The target is large ribosomal subunit protein uL23: MAKTLIHRPVISEKSISQGTVNKYTFVVDKSASKPLIADAIAKLFKVTVEDVRIINQRGKLKRFRRVLAKRSDRKKAVVTLKSGDRIALFEENK

The starting design is an 87-residue helical minibinder: SKEDDKKKLKALEELDKRLDKLFEKYLKVVKSPKDINGGLMRKFIVLWNAIDNYEDLDEEGLEKVISEGKKKIKEMDKELEKIAKNQ

Folding the sequences together gives this model.
Amino acid sequence: MAKTLIHRPVISEKSISQGTVNKYTFVVDKSASKPLIADAIAKLFKVTVEDVRIINQRGKLKRFRRVLAKRSDRKKAVVTLKSGDRIALFEENK
Amino acid sequence: SKEDDKKKLKALEELDKRLDKLFEKYLKVVKSPKDINGGLMRKFIVLWNAIDNYEDLDEEGLEKVISEGKKKIKEMDKELEKIAKNQ
């Protein structure tokens, strides 16, 4: 089975602000490398990727009432696009 | 109870996985940035944020996120089916 490299976007006030400087953040598969992520994003959104920065986010233990639960570790990639290229997923819909 | 809380957290994890799979389906349907449905994308954003911030909820709030999330995911799945058929 083919493994999906790009799992979901990270959409927050910070990630939306990064879109104004052509930076976009995704949760990616743990096996994904910078070149593979760049290729996947370029093909998926038809954009030119100039840079990929990897963030390995360790899951934290959180308590909900009487239960202690650990959030999953996540690998994130901050992708920088060529000037003029955009990924519309991060735009507000008015 | 502790058992009730564990069941709710497991249900939330299942909701999160279902939502991520639905987004992967969404990406397969979208052929260009211009085909992105802003209303559907907003639904993903609202649900992801609600799930990500579950520790700020009381028990009733968590139950609402789970029940309303399941309903919204079904509606979003139907919306995706329509988009896929419309090419």

The site has a largely nonpolar patch, formed by target P9, I11, L44, F45 and L89, and a basic region, where target R8, K62, R65, R71 and R74 accompany F64 and V67. All structures and effects on binding described here are computed predictions, and none has been measured. Mutations always refer to the binder, and the starting design is the first incumbent.

Design 1, L9->K + D16->S + Y54->L, leaves predicted binding about level. Binder K9 keeps target F64 but loses V67, S16 gives up the salt bridges to target R8 and R74, and L54 drops the tyrosine's packing against target F64 and R71. New contacts from binder D5 and K8 may compensate. The incumbent stays.

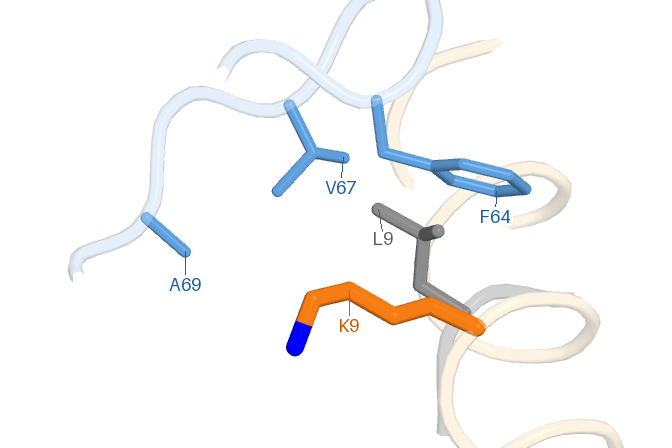
Binder L9->K beside target F64, V67 and A69, with the old side chain gray, the new one orange and target residues blue. These views use one predicted model apiece and draw its polar contacts as dashes; the discussion ignores those that don't recur across predictions.

Design 2 is M41->F + E55->D + L62->M, and the predicted effect is positive. Binder F41 still lies against target P9 and L89, and binder M62 against target F64. The shorter D55 keeps the salt bridge to target K62 but loses the one to R71. Elsewhere, binder K2 and D5 pick up target R66. No single mutation can take the credit, and all three enter the new incumbent.

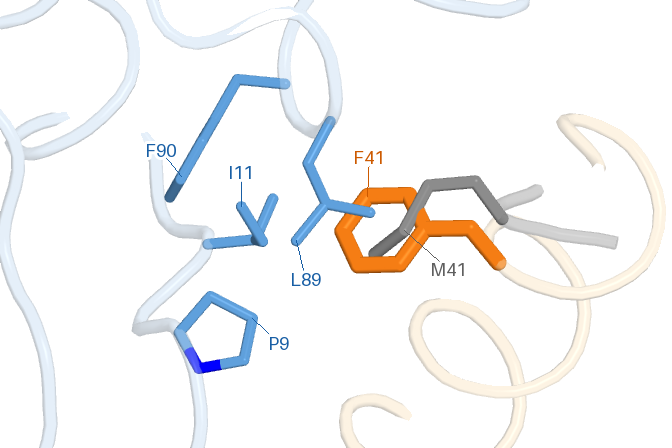
Binder M41->F near target P9, I11, L89 and F90.

With Y54->K, design 3, the modelled interaction gets weaker. The tyrosine rests against target K62 and F64, whereas the lysine loses that packing and puts a positive charge near target R71. Lost aromatic contact and charge repulsion are both plausible causes. Y54 stays.

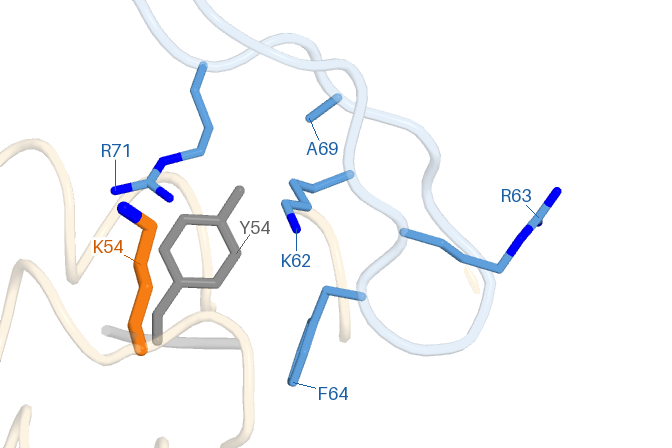
Binder Y54->K with target K62, F64 and R71.

Design 4, K6->E + E24->D + F41->L, makes little difference to predicted binding. Binder E6 still touches target V67, and D24 turns a marginal contact with target T4 into packing and a hydrogen bond. Binder L41 holds target L89 but lets go of P9. Gains and losses may cancel, and the incumbent is unchanged.

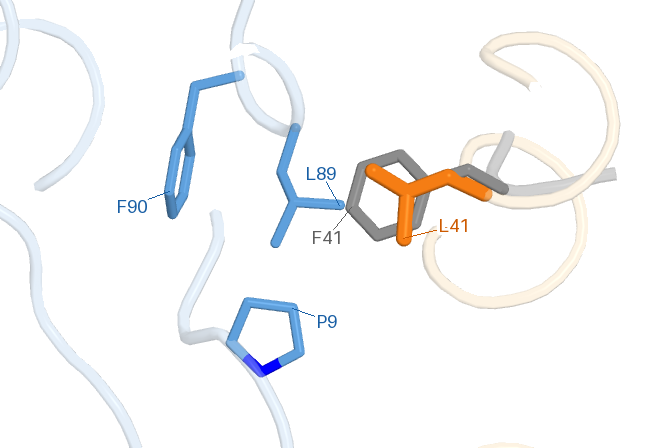
Binder F41->L beside target P9, L89 and F90.

For design 5, F41->H + Y54->E + E59->W, the predicted effect is strongly negative. The more polar H41 loses target P9 and only grazes L89. Binder E54 gains a salt bridge to target R71 but leaves F64, while W59 lies against target F64 and R65 without the former salt bridge to R65. Any of these trades could be costly, and none is kept.

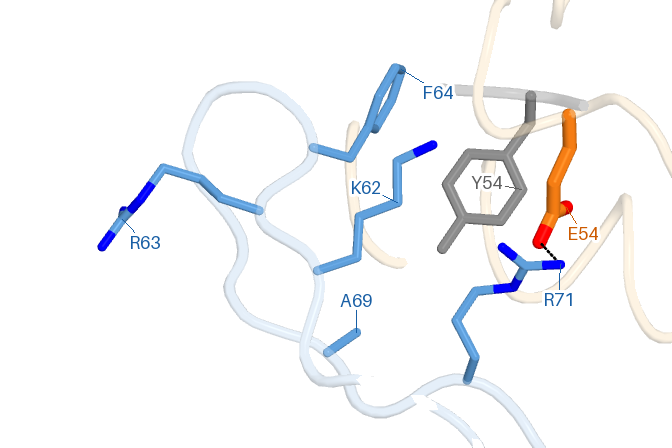
Binder Y54->E among target K62, R63, F64 and R71.

Design 6 combines D16->E + K28->L + Y54->E, and the modelled interaction weakens. The longer E16 reaches target R71 and R74 as well as R8, and binder position 28 stays off the interface. Binder E54 pairs with target K62 and R71 but again abandons F64, which suggests that added salt bridges do not replace the ring's packing. The incumbent stands.

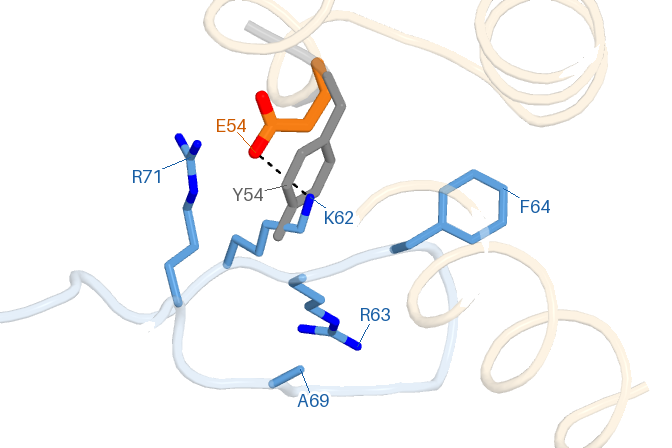
Binder Y54->E shown against target K62, F64, A69 and R71.

Design 7, the reversion F41->M, is neutral in the prediction. Methionine covers target P9 and L89 as phenylalanine does, so either hydrophobic side chain seems adequate here. By inference, the gain in design 2 owes more to its other two mutations. The incumbent keeps F41.

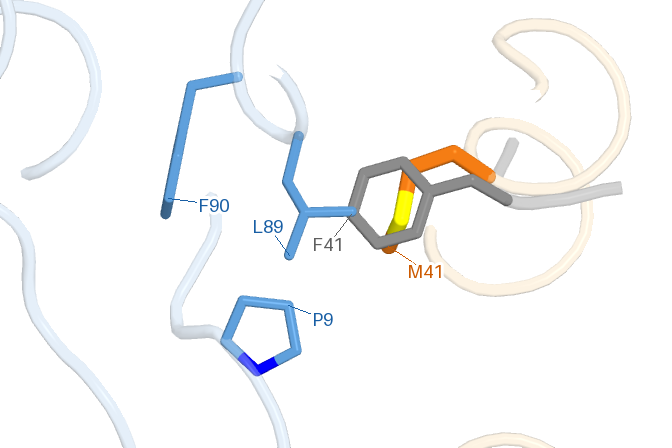
Binder F41->M next to target P9, L89 and F90.

In design 8, V30->I, the modelled interaction gets stronger. Neither side chain at this loop position makes a lasting contact with the target, and the only addition is a hydrogen bond from binder E24 to target H7. The contacts do not clearly explain the gain. This design becomes the incumbent.

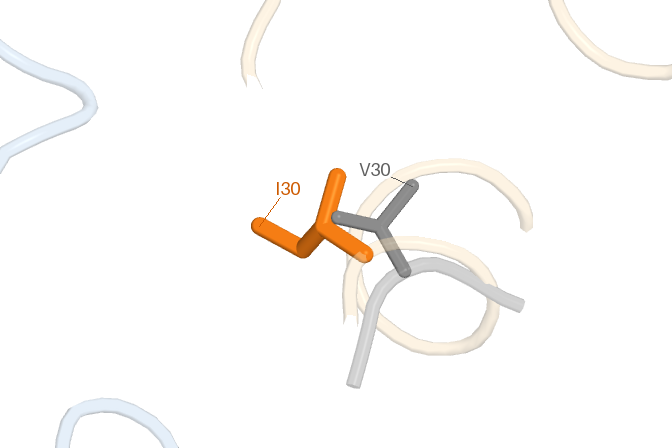
Binder V30->I, with no target residue near enough to draw.

Design 9, E24->D + I45->A + D55->I, has a large negative predicted effect. Binder D24 hydrogen-bonds to target T4 in place of H7, and A45 still touches target I11. Binder I55 lies along target K62 and R63 but cannot form the salt bridge, and binder D52 and Y54 also lose contacts with that lysine. Disruption around target K62 is a plausible cause, though not isolated. The set is dropped.

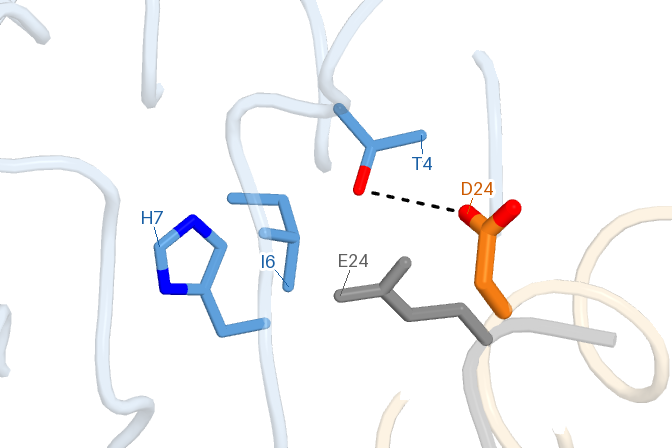
Binder E24->D near target T4, I6 and H7.

E24->P, design 10, weakens the modelled interaction. The glutamate's packing against target T4 and hydrogen bond to H7 disappear, and binder F23 loses target L89. Proline lacks a backbone amide hydrogen, so it may also disturb the binder's first helix. E24 is retained.

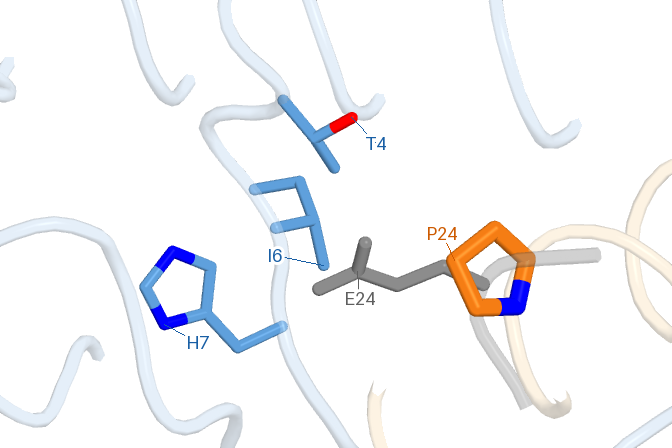
Binder E24->P beside target T4, I6 and H7.

Design 11 carries D5->N + L27->V + D52->A, and the modelled interaction is much weaker. Neutral N5 keeps its packing but loses the salt bridge to target R65 and the hydrogen bond to the R66 backbone. The smaller V27 reaches target L44 but not F45. Binder A52 bonds only through its backbone, giving up salt bridges to target R8 and R71. Removing acids that face arginines probably contributes, and the incumbent holds.

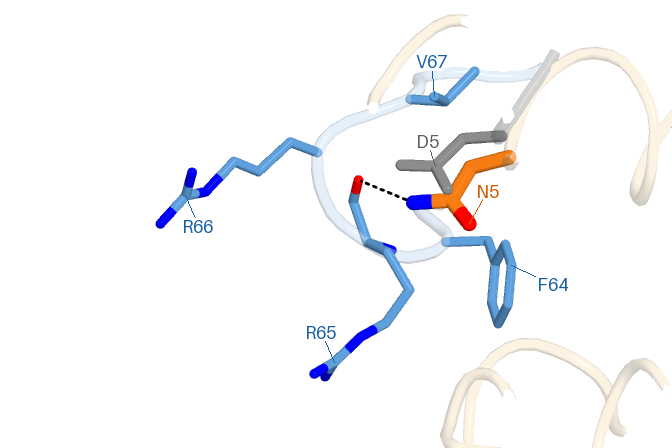
Binder D5->N with target F64, R65, R66 and V67.

For design 12, R42->L + I45->A + W48->F, the predicted effect is positive. All three sit in the binder's third helix. L42 exchanges a salt bridge to target E92 for packing against L89, A45 touches target P9 as well as I11, and F48 keeps the tryptophan's contacts with target R8 and P9. Binder F41 now reaches target F26, and binder I36 meets target F45. Smaller nonpolar side chains may let the helix settle closer. Since A45 also appears in design 9, the credit belongs to the combination, which becomes the incumbent.

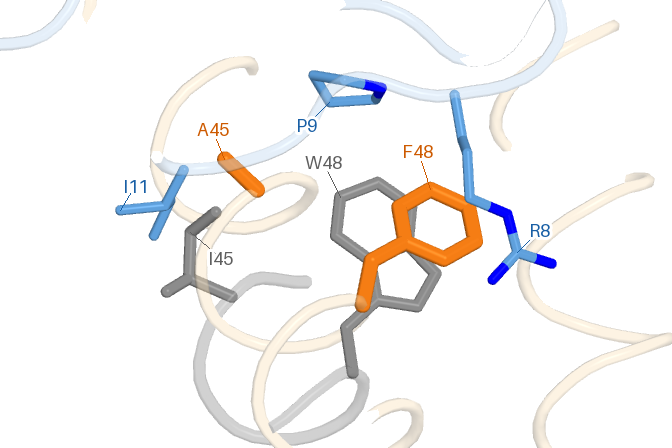
Binder W48->F + I45->A by target R8, P9 and I11.

Design 13, K6->W + D20->S + L27->Q, strengthens the modelled interaction. Along the binder's first helix, W6 keeps the contact with target V67, and S20 replaces a salt bridge to target R8 with a hydrogen bond. Binder Q27 stays against target L44 and swaps packing on target I6 for a hydrogen bond to its backbone, something a leucine side chain cannot offer. Binder I30 now touches target L44 too. The three mutations go forward together, their shares unresolved.

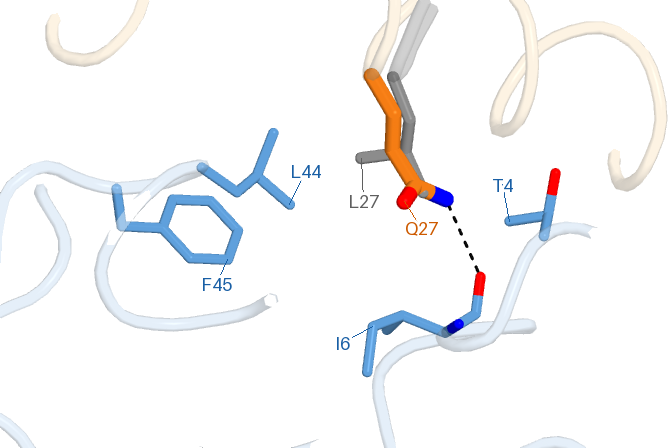
Binder L27->Q among target T4, I6, L44 and F45.

Design 14 is E59->D, with a negative predicted effect. The shorter acid, in the binder's fourth helix, keeps the salt bridge to target R65 but no longer packs against it. Binder K8 ends up near that same positive charge, and binder Y54 loses target K62. Reach appears to matter as well as charge, so E59 stays.

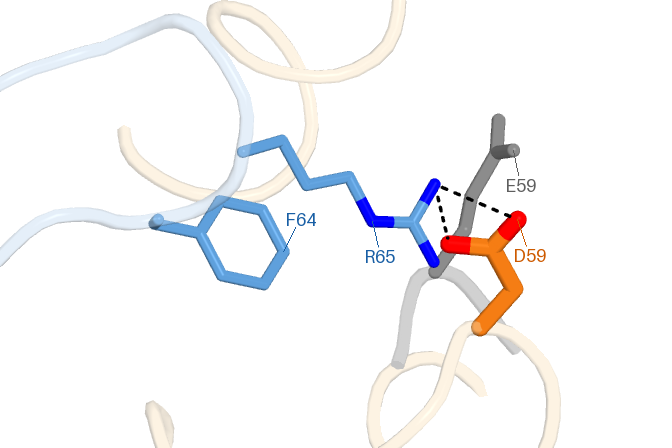
Binder E59->D next to target F64 and R65.

With K8->H + Y54->L + L57->D, design 15, the modelled interaction gets far weaker. Binder K8 and Y54 lie against target F64 and L57 brushes it, but none of their replacements keeps that contact. Binder L54 only skims target K62, and binder D55 loses its hold there. Design 1 tolerates L54 in a different background, so the combined loss may be what matters. Nothing is carried forward.

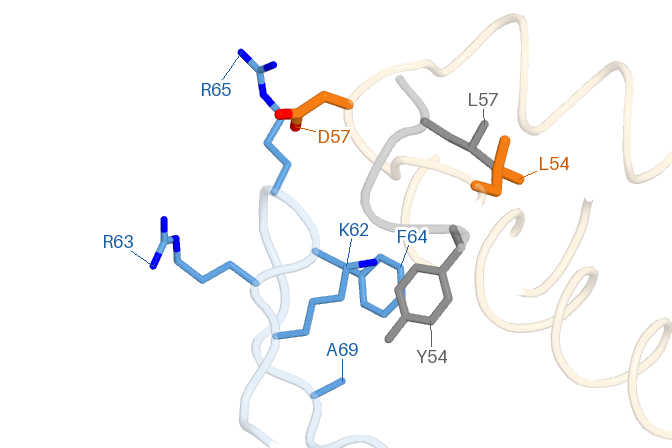
Binder Y54->L + L57->D near target K62, F64 and R65.

Design 16, D5->T + K31->R + D55->E, comes out negative in the prediction. Binder T5 still meets target F64 and V67 but loses the salt bridges to R65 and R66 and the bond to the R66 backbone. Binder R31, like the lysine, hardly reaches target K46. Binder E55 moves from target K62 to F64 and R71. The lost charge pairs are a likely cause, and the incumbent remains.

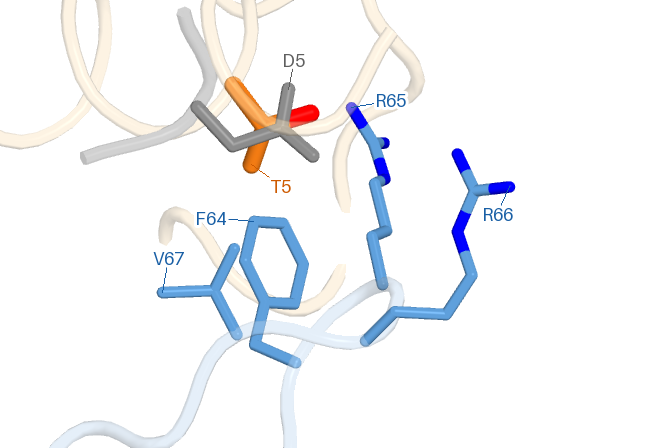
Binder D5->T beside target F64, R65, R66 and V67.

The best overall is design 13, which accumulates K6->W + D20->S + L27->Q + V30->I + M41->F + R42->L + I45->A + W48->F + E55->D + L62->M. Its modelled interaction is far stronger than that of the start, and its interface is predicted with confidence.

Its sequence is: SKEDDWKKLKALEELDKRLSKLFEKYQKVIKSPKDINGGLFLKFAVLFNAIDNYDDLDEEGMEKVISEGKKKIKEMDKELEKIAKNQ

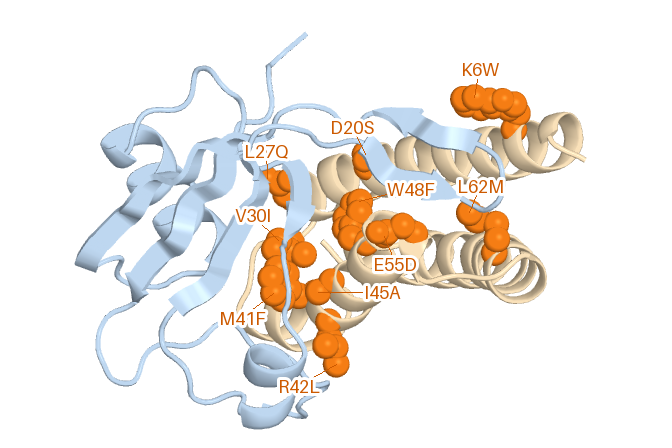
The whole final complex, with the target pale blue, the binder pale orange and side chains that differ from the start as orange spheres.

Against this target, the predictions favor acids facing the basic region: binder D5 at target R65 and R66, binder D52 at target R8, R71 and R74, and binder D55 at target K62. At binder position 59, the longer glutamate is preferred for target R65. They also favor keeping target F64 covered, with an aromatic Y54 supported by binder K8 and M62.

On the nonpolar patch around target P9, I11 and L89, the favored binder has a hydrophobic residue at 41 and the compact combination of L42, A45 and F48. Near target L44 it has I30, along with a Q27 that can bond to the target backbone. The predictions argue against a charge of either sign at binder position 54 and a proline at 24. Less directly, since the evidence comes from combined mutations, they also argue against removing the acids at 5, 52 and 55.